# Side-chain changes in a minibinder against a Bacillota PH domain-containing protein

The binder covered a mostly helical surface of a PH domain-containing protein from Bacillota, where aromatic and aliphatic side chains lay among lysines and other polar residues.

Target sequence: MNEKIELLKKIRISADKNYISDLRNNIVFTYVQVNKILFFSIDDYSLDEWNNAIKYINQKDLSFNTKKEAKKYLYILMFIKARLNDL

Starting sequence of the 89-residue binder: MSEEEELIEEIRELIRENGDNEEVFEQVGAIAQRPVSIKSVKRAAEALEKGASPAEEVDELFREILSFLKAILTEEQFERFLEAFDLDE

Co-folded model of the target and the binder:
């Protein structure tokens, strides 16, 4: 039986990447991969987990005061990468 | 057939075949987001690179995404998107 999957691992799996580090360098997301985040349960992860995922992927020291704002920011971060790659 | 007409027909086929399930919702969202302005995206990207938090440019981009989704999604689908981000407005 699978335990709760770590947030960065769940993002990696959703983005069809082989390594968590692939989320940082030359990130290429499809719009489908971005929209899979919608179905992640906000309450399955702590605020620190959401903020750490954003810091890891964006490589900036950013944090948010609510899980909902953090999830929105993660979504937008991935959307930007998808849209710019679609050029 | 124009690219816009192809996009609309693709959405209609996904809904017809699969109803409103999670995978179809992901694909409908992906199609509906293609028209998002590159200018808005670049402004948000620049704000993120500077480490702004919160950033007005990010909020503006999110509102543009919502506008396109509202125009294309059913009312129920759009509410599911808002619930994913807890937007009670």
């Amino acid at each position: 039986m699978n335990e709760k999957i770590e947030l960065l691992k769940k993002i990696r799996i959703s983005a069809d990447k082989n390594y968590i580090s692939d989320l940082r360098n030359n990130i290429v997301f499809t719009y489908v991969q971005v929209n899979k985040i919608l179905f992640f349960s906000i309450d399955d992860y702590s605020l620190d987990e959401w903020n750490n995922a954003i810091k890891y992927i964006n490589q900036k020291d950013l944090s948010f005061n609510t899980k909902k704002e953090a999830k929105k920011y993660l979504y937008i971060l991935m959307f930007i990468k998808a849209r710019l790659n679609d050029l | 057939m124009s690219e816009e007409e192809e996009l609309i027909e693709e959405i209609r086929e996904l809904i017809r075949e699969n109803g409103d399930n999670e995978e179809v919702f992901e694909q409908v969202g992906a199609i509906a987001q293609r028209p998002v302005s590159i200018k808005s995206v670049k402004r948000a990207a620049e704000a993120l690179e500077k480490g702004a938090s919160p950033a007005e440019e990010v909020d503006e981009l999110f509102r543009e995404i919502l506008s396109f989704l509202k125009a294309i999604l059913t009312e129920e689908q759009f509410e599911r998107f808002l619930e994913a981000f807890d937007l009670d407005e």

All structures and binding effects described here were computed, and none was measured. Each round changed binder positions in the parent sequence, meaning the best design up to that point.

Round 1. The changes were Q to F at position 27, L to H at 48 and D to E at 86. Q27 had grazed target V32, L48 in helix 3 had rested on target Y73 and L77, and D86 had paired with target K68. The variant came out far behind in the prediction and was dropped. No reliable pose emerged, though polar histidine may have suited the hydrophobic patch poorly.

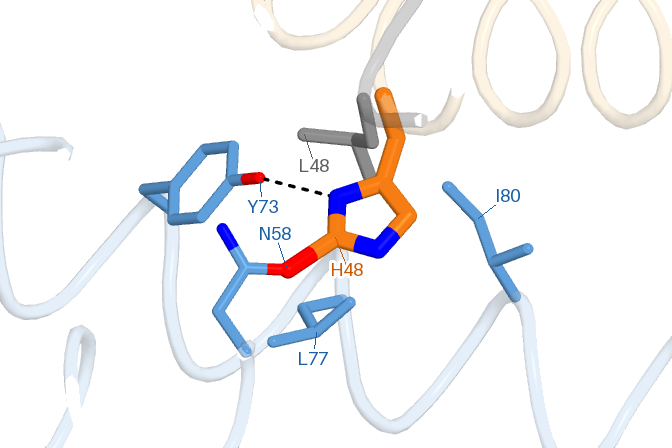
L to H at position 48 near target Y73 and L77, with the old side chain gray, the new one orange and target residues blue. In every panel, a dashed line is a polar contact in that particular model; the discussion ignores those that don't recur across predictions.

Round 2. This round combined F to L at position 25, G to L at 51 and L to E at 61. F25 had touched target F39, G51 had skimmed target L62, and L61 in helix 4 had met target I76, F79 and I80. Binding was predicted to be greatly impaired, so the parent sequence stayed. The complex could not be modelled confidently; burying a charge at 61 was one plausible cause.

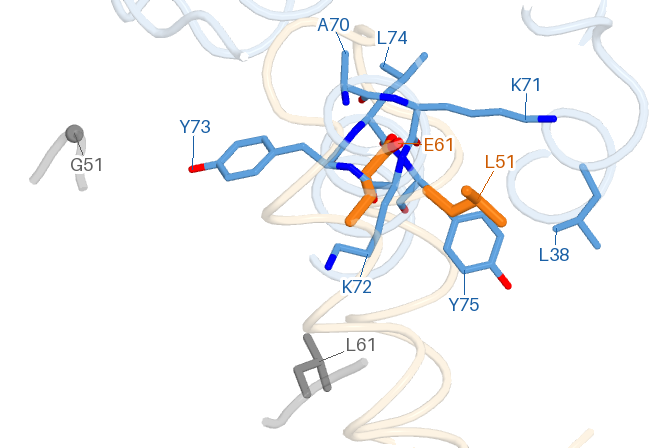
L to E at position 61 and G to L at 51, overlaid on the parent pose, with target L38, K72 and Y75.

Round 3. G to R at position 29 replaced a helix 2 glycine that had brushed target N35. The prediction was about level, and the change was not kept. The arginine scarcely reached target L38 and F39, while binder F25 and E26 lost contacts.

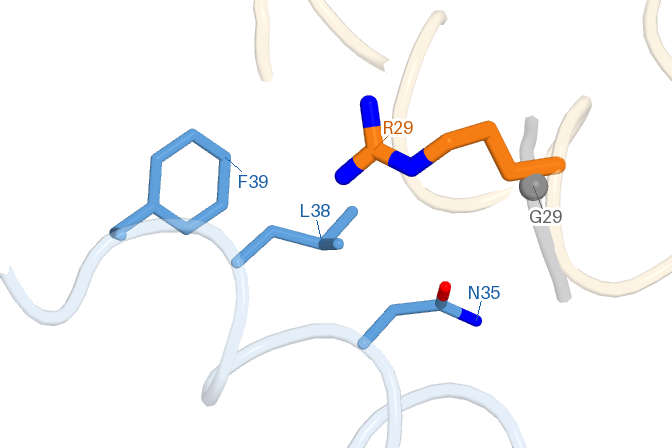
G to R at position 29, with target N35, L38 and F39.

Round 4. F to D at position 62 replaced a helix 4 ring lying against target K72 and I76. The variant was expected to be a much weaker binder and was discarded. It had no dependable pose, probably because a short, charged side chain could not replace the ring's nonpolar packing.

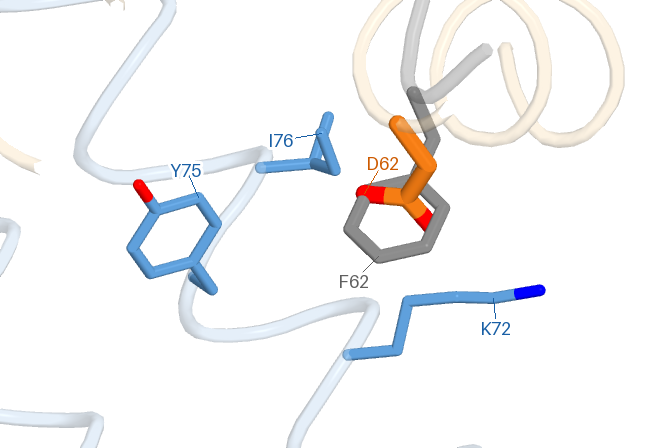
F to D at position 62, overlaid on the parent pose, with target K72, Y75 and I76.

Round 5. L to E at position 48 accompanied D to V at 86. The leucine had covered target Y73 and L77, and the aspartate had formed a salt bridge with target K68. The pair came out behind in the prediction and was dropped. E48 hydrogen-bonded to target N58 and Y73 and paired with target K60, which lost its bridge to binder E49; V86 met target I42. The new polar bonds may not have repaid the lost bridges and leucine packing.

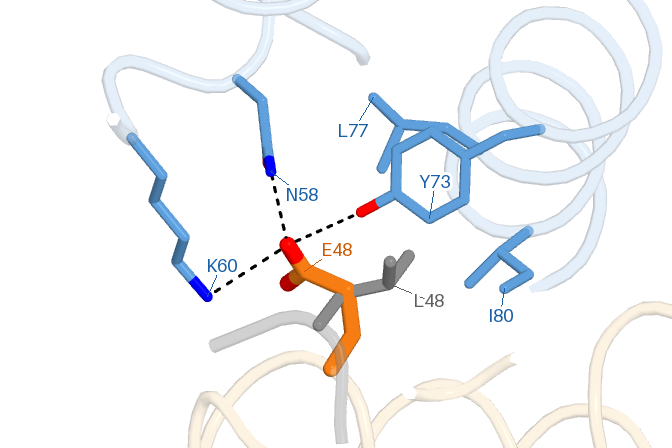
L to E at position 48, with target N58, K60, Y73 and L77.

Round 6. The changes were L to V at position 61 and F to I at 85. L61 had contacted target I76, F79 and I80, and F85 in helix 5 had contacted target L38, K71, K72 and Y75. Together they were predicted to improve binding, and both entered the parent sequence. V61 kept target I76 and F79, while I85 lay against target L38 and F39 and made a backbone hydrogen bond to K71. Smaller side chains may have let the helices settle better, although neither change was tested alone.

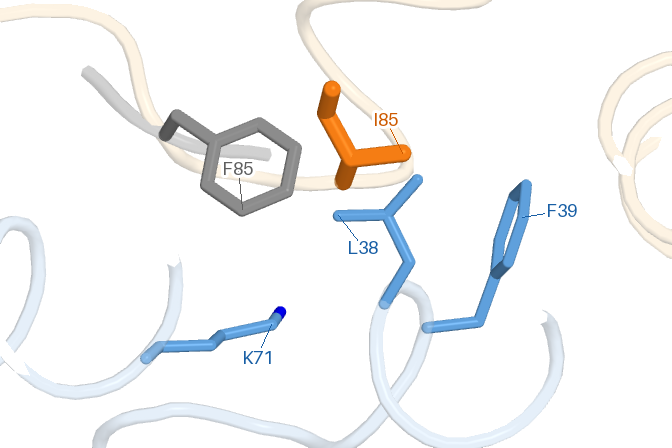
F to I at position 85, with the old binder overlaid on the new pose beside target L38, F39 and K71.

Round 7. A to H at position 45 was paired with I to Q at 85. A45 in helix 3 had lightly touched target I80 and L84, and I85 had covered target L38 and F39. A weaker binder was expected, and neither change was kept. H45 pressed on the same neighbors and Q85 retained the isoleucine's partners, suggesting a cost for placing polar groups on nonpolar surfaces.

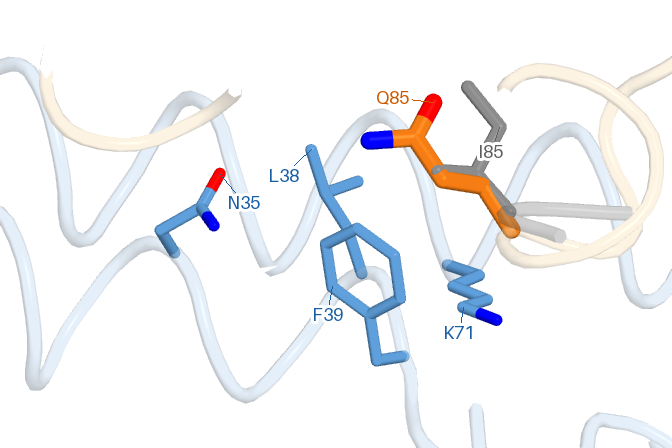
I to Q at position 85, with target L38, F39 and K71.

Round 8. I to L at position 38 altered a helix 3 residue resting on target L87. Predicted binding hardly moved, and the parent sequence stood. Leucine made the same contact, so either isomer apparently fitted.

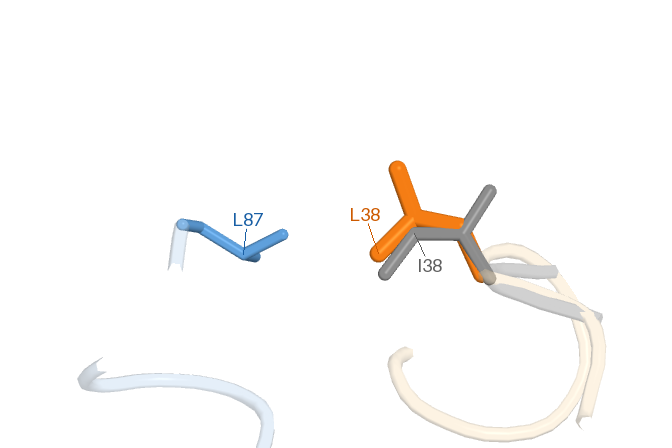
I to L at position 38, with target L87.

Round 9. This round made V to I at position 61, I to F at 85 and D to E at 88. V61 had touched target I76 and F79, I85 had touched target L38 and F39, and D88 had made a backbone hydrogen bond to target K68. The set was predicted to impair binding and was dropped. Those contacts persisted, but position 85 lost its backbone bond to target K71, and binder F25 left target F39. The extra bulk may have disturbed the fit.

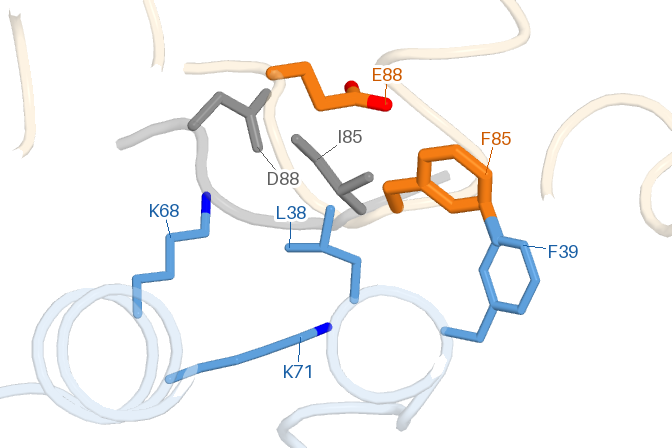
I to F at position 85 and D to E at 88, with target L38, F39, K68 and K71.

Round 10. Q to Y at position 33 came with A to I at 52. Q33 in helix 2 had hydrogen-bonded to target Y75 and the Y31 backbone, and loop residue A52 had made a backbone bond to target Y73. This variant fell behind in the prediction and was set aside. I52 kept its bond, while Y33 bonded to target N35 and Y75 but not Y31. Binder A30 and R34 lost contacts, possibly displaced by the ring.

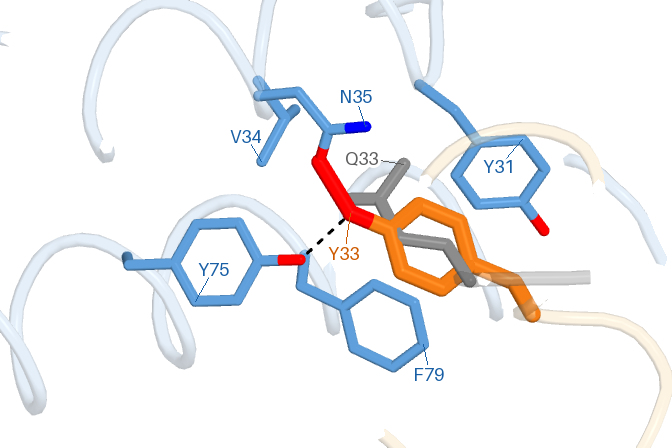
Q to Y at position 33, with target Y31, N35, Y75 and F79.

Round 11. The changes were G to V at position 51 and A to P at 84. The loop glycine had skimmed target N58, K60, L62 and Y73, and A84 had sat against target F39. A far weaker binder was expected, and both were discarded. No trustworthy pose was found. Proline may have distorted helix 5, or the loop may have needed glycine's flexibility.

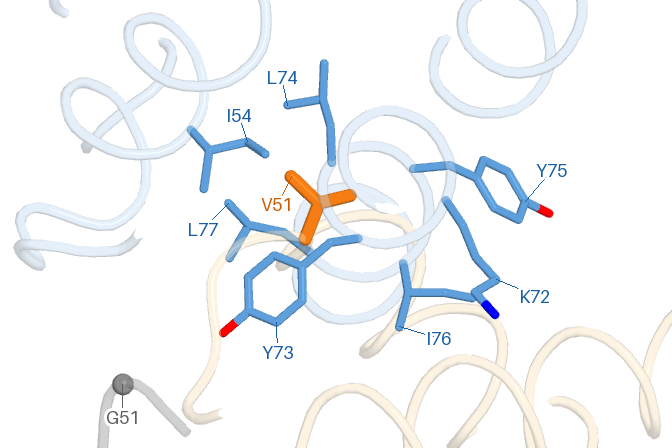
G to V at position 51, overlaid on the parent pose, with target I54, Y73 and L77.

Round 12. Q to H at position 33 replaced only the glutamine nestled among target Y31, Y75 and F79. It was predicted to impair binding, so glutamine stayed. Histidine kept the packing and the bond to target Y75 but, like tyrosine, missed the target Y31 backbone. That bond probably depended on glutamine's flexible reach.

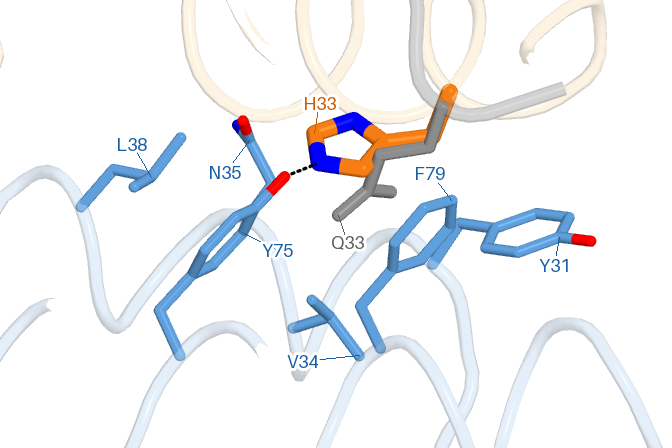
Q to H at position 33, with target Y31, N35, Y75 and F79.

Round 13. This round joined L to I at position 48, F to Y at 81 and D to E at 86. L48 had covered target Y73, L77 and I80, F81 had touched target F39, and D86 had lain on target I42 near the like-charged D43. The variant came out ahead in the prediction and became the parent sequence. I48 kept target Y73 and L77, Y81 kept target F39, and E86 hydrogen-bonded to the target I42 backbone. That bond and reduced repulsion may have helped, although E86 was never isolated and had also appeared in round 1.

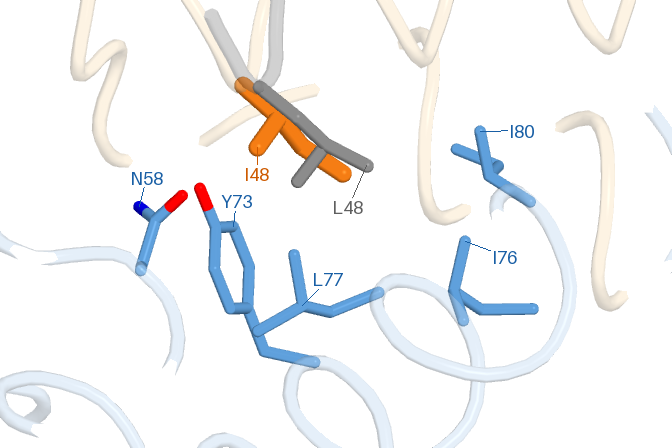
L to I at position 48, with target Y73, L77 and I80.

Round 14. F to Y at position 62 added a hydroxyl to the ring contacting target L38, K72, Y75 and I76. A stronger binder was expected, and the change was carried forward. Tyrosine kept all but L38, binder Q33 and R34 gained backbone hydrogen bonds to target R83, and binder A44 reached target I80. The hydroxyl had no evident partner, so the benefit may have come from a shift in seating.

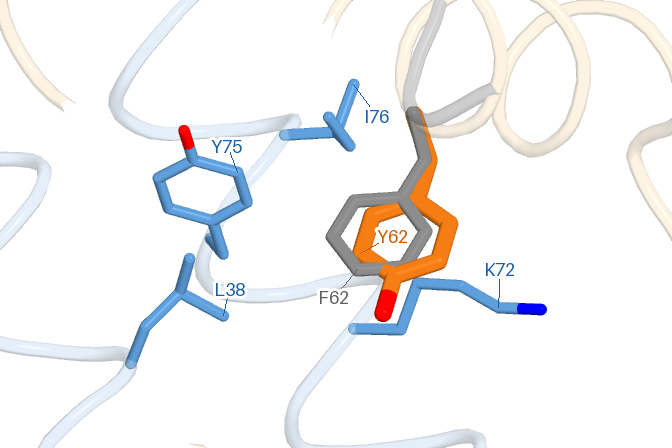
F to Y at position 62, with target L38, K72, Y75 and I76.

Round 15. E to Q at position 26 was combined with I to L at 38. E26 had contacted target N35 and F39, and I38 had touched target L87. The prediction was essentially unchanged, and neither was adopted. Q26 kept both contacts, suggesting that the charge mattered little, while binder L38 only grazed target R83.

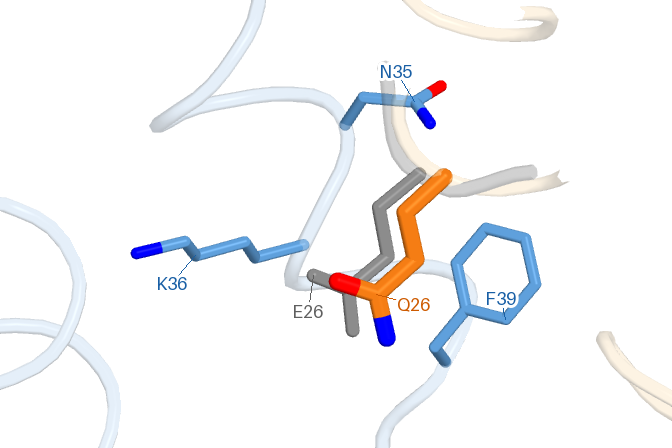
E to Q at position 26, with target N35, K36 and F39.

Round 16. The changes were A to W at position 45, S to G at 53 and L to Y at 87. A45 had brushed target I80 and L84, S53 had brushed target L62, and binder L87 had lain along target K68, K71 and K72. The variant came out behind in the prediction and was dropped. W45 leaned on target I80 and L84 and G53 made only faint contacts, while Y87 held no stable contact. Lost packing against the lysines was one possible cause.

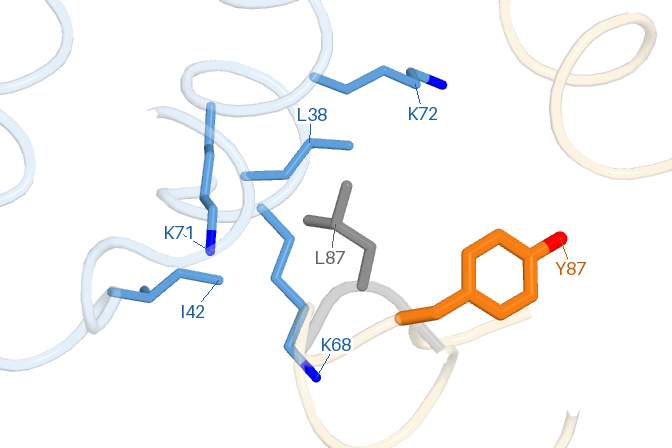
L to Y at position 87, with target K68, K71 and K72.

The best design carried the changes from rounds 6, 13 and 14, giving I48, V61, Y62, Y81, I85 and E86. It came out far ahead of the start in the prediction, with a confidently modelled interface.

Final sequence: MSEEEELIEEIRELIRENGDNEEVFEQVGAIAQRPVSIKSVKRAAEAIEKGASPAEEVDEVYREILSFLKAILTEEQFERYLEAIELDE

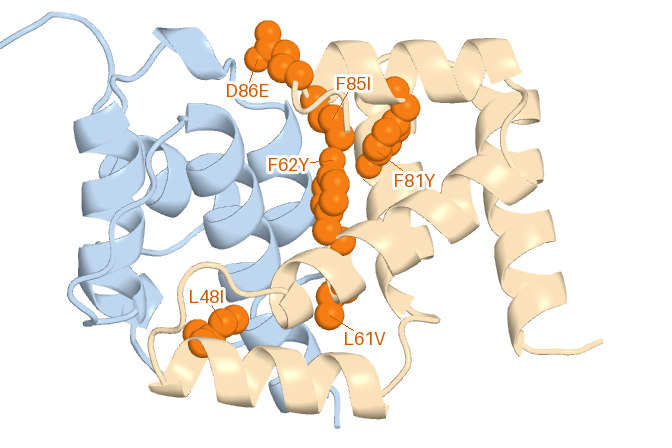
The whole final complex, with the target pale blue, the binder pale orange and side chains that differ from the start as orange spheres.

The predictions favored a nonpolar core, with binder V41, I48, V58 and V61 along the target helix bearing Y73, I76, F79 and I80. Beside it they favored an aromatic ring at 62, with tyrosine ahead of phenylalanine. Binder F25, Y81, A84 and I85 covered a second patch at target L38 and F39, and compact aliphatic residues at 61 and 85 were favored as a pair.

Around these patches, the predictions favored glutamine at 33 and, less certainly, glutamate at 86, leucine at 87 and glycine at 51. Binder positions 26, 29 and 38 tolerated the changes tried. The clearest things to avoid were aspartate at 62 and a ring at 33. Polar residues at 48, 61 or 85, bulk at 45 and proline at 84 also appeared disfavored, although each was tested only alongside other changes.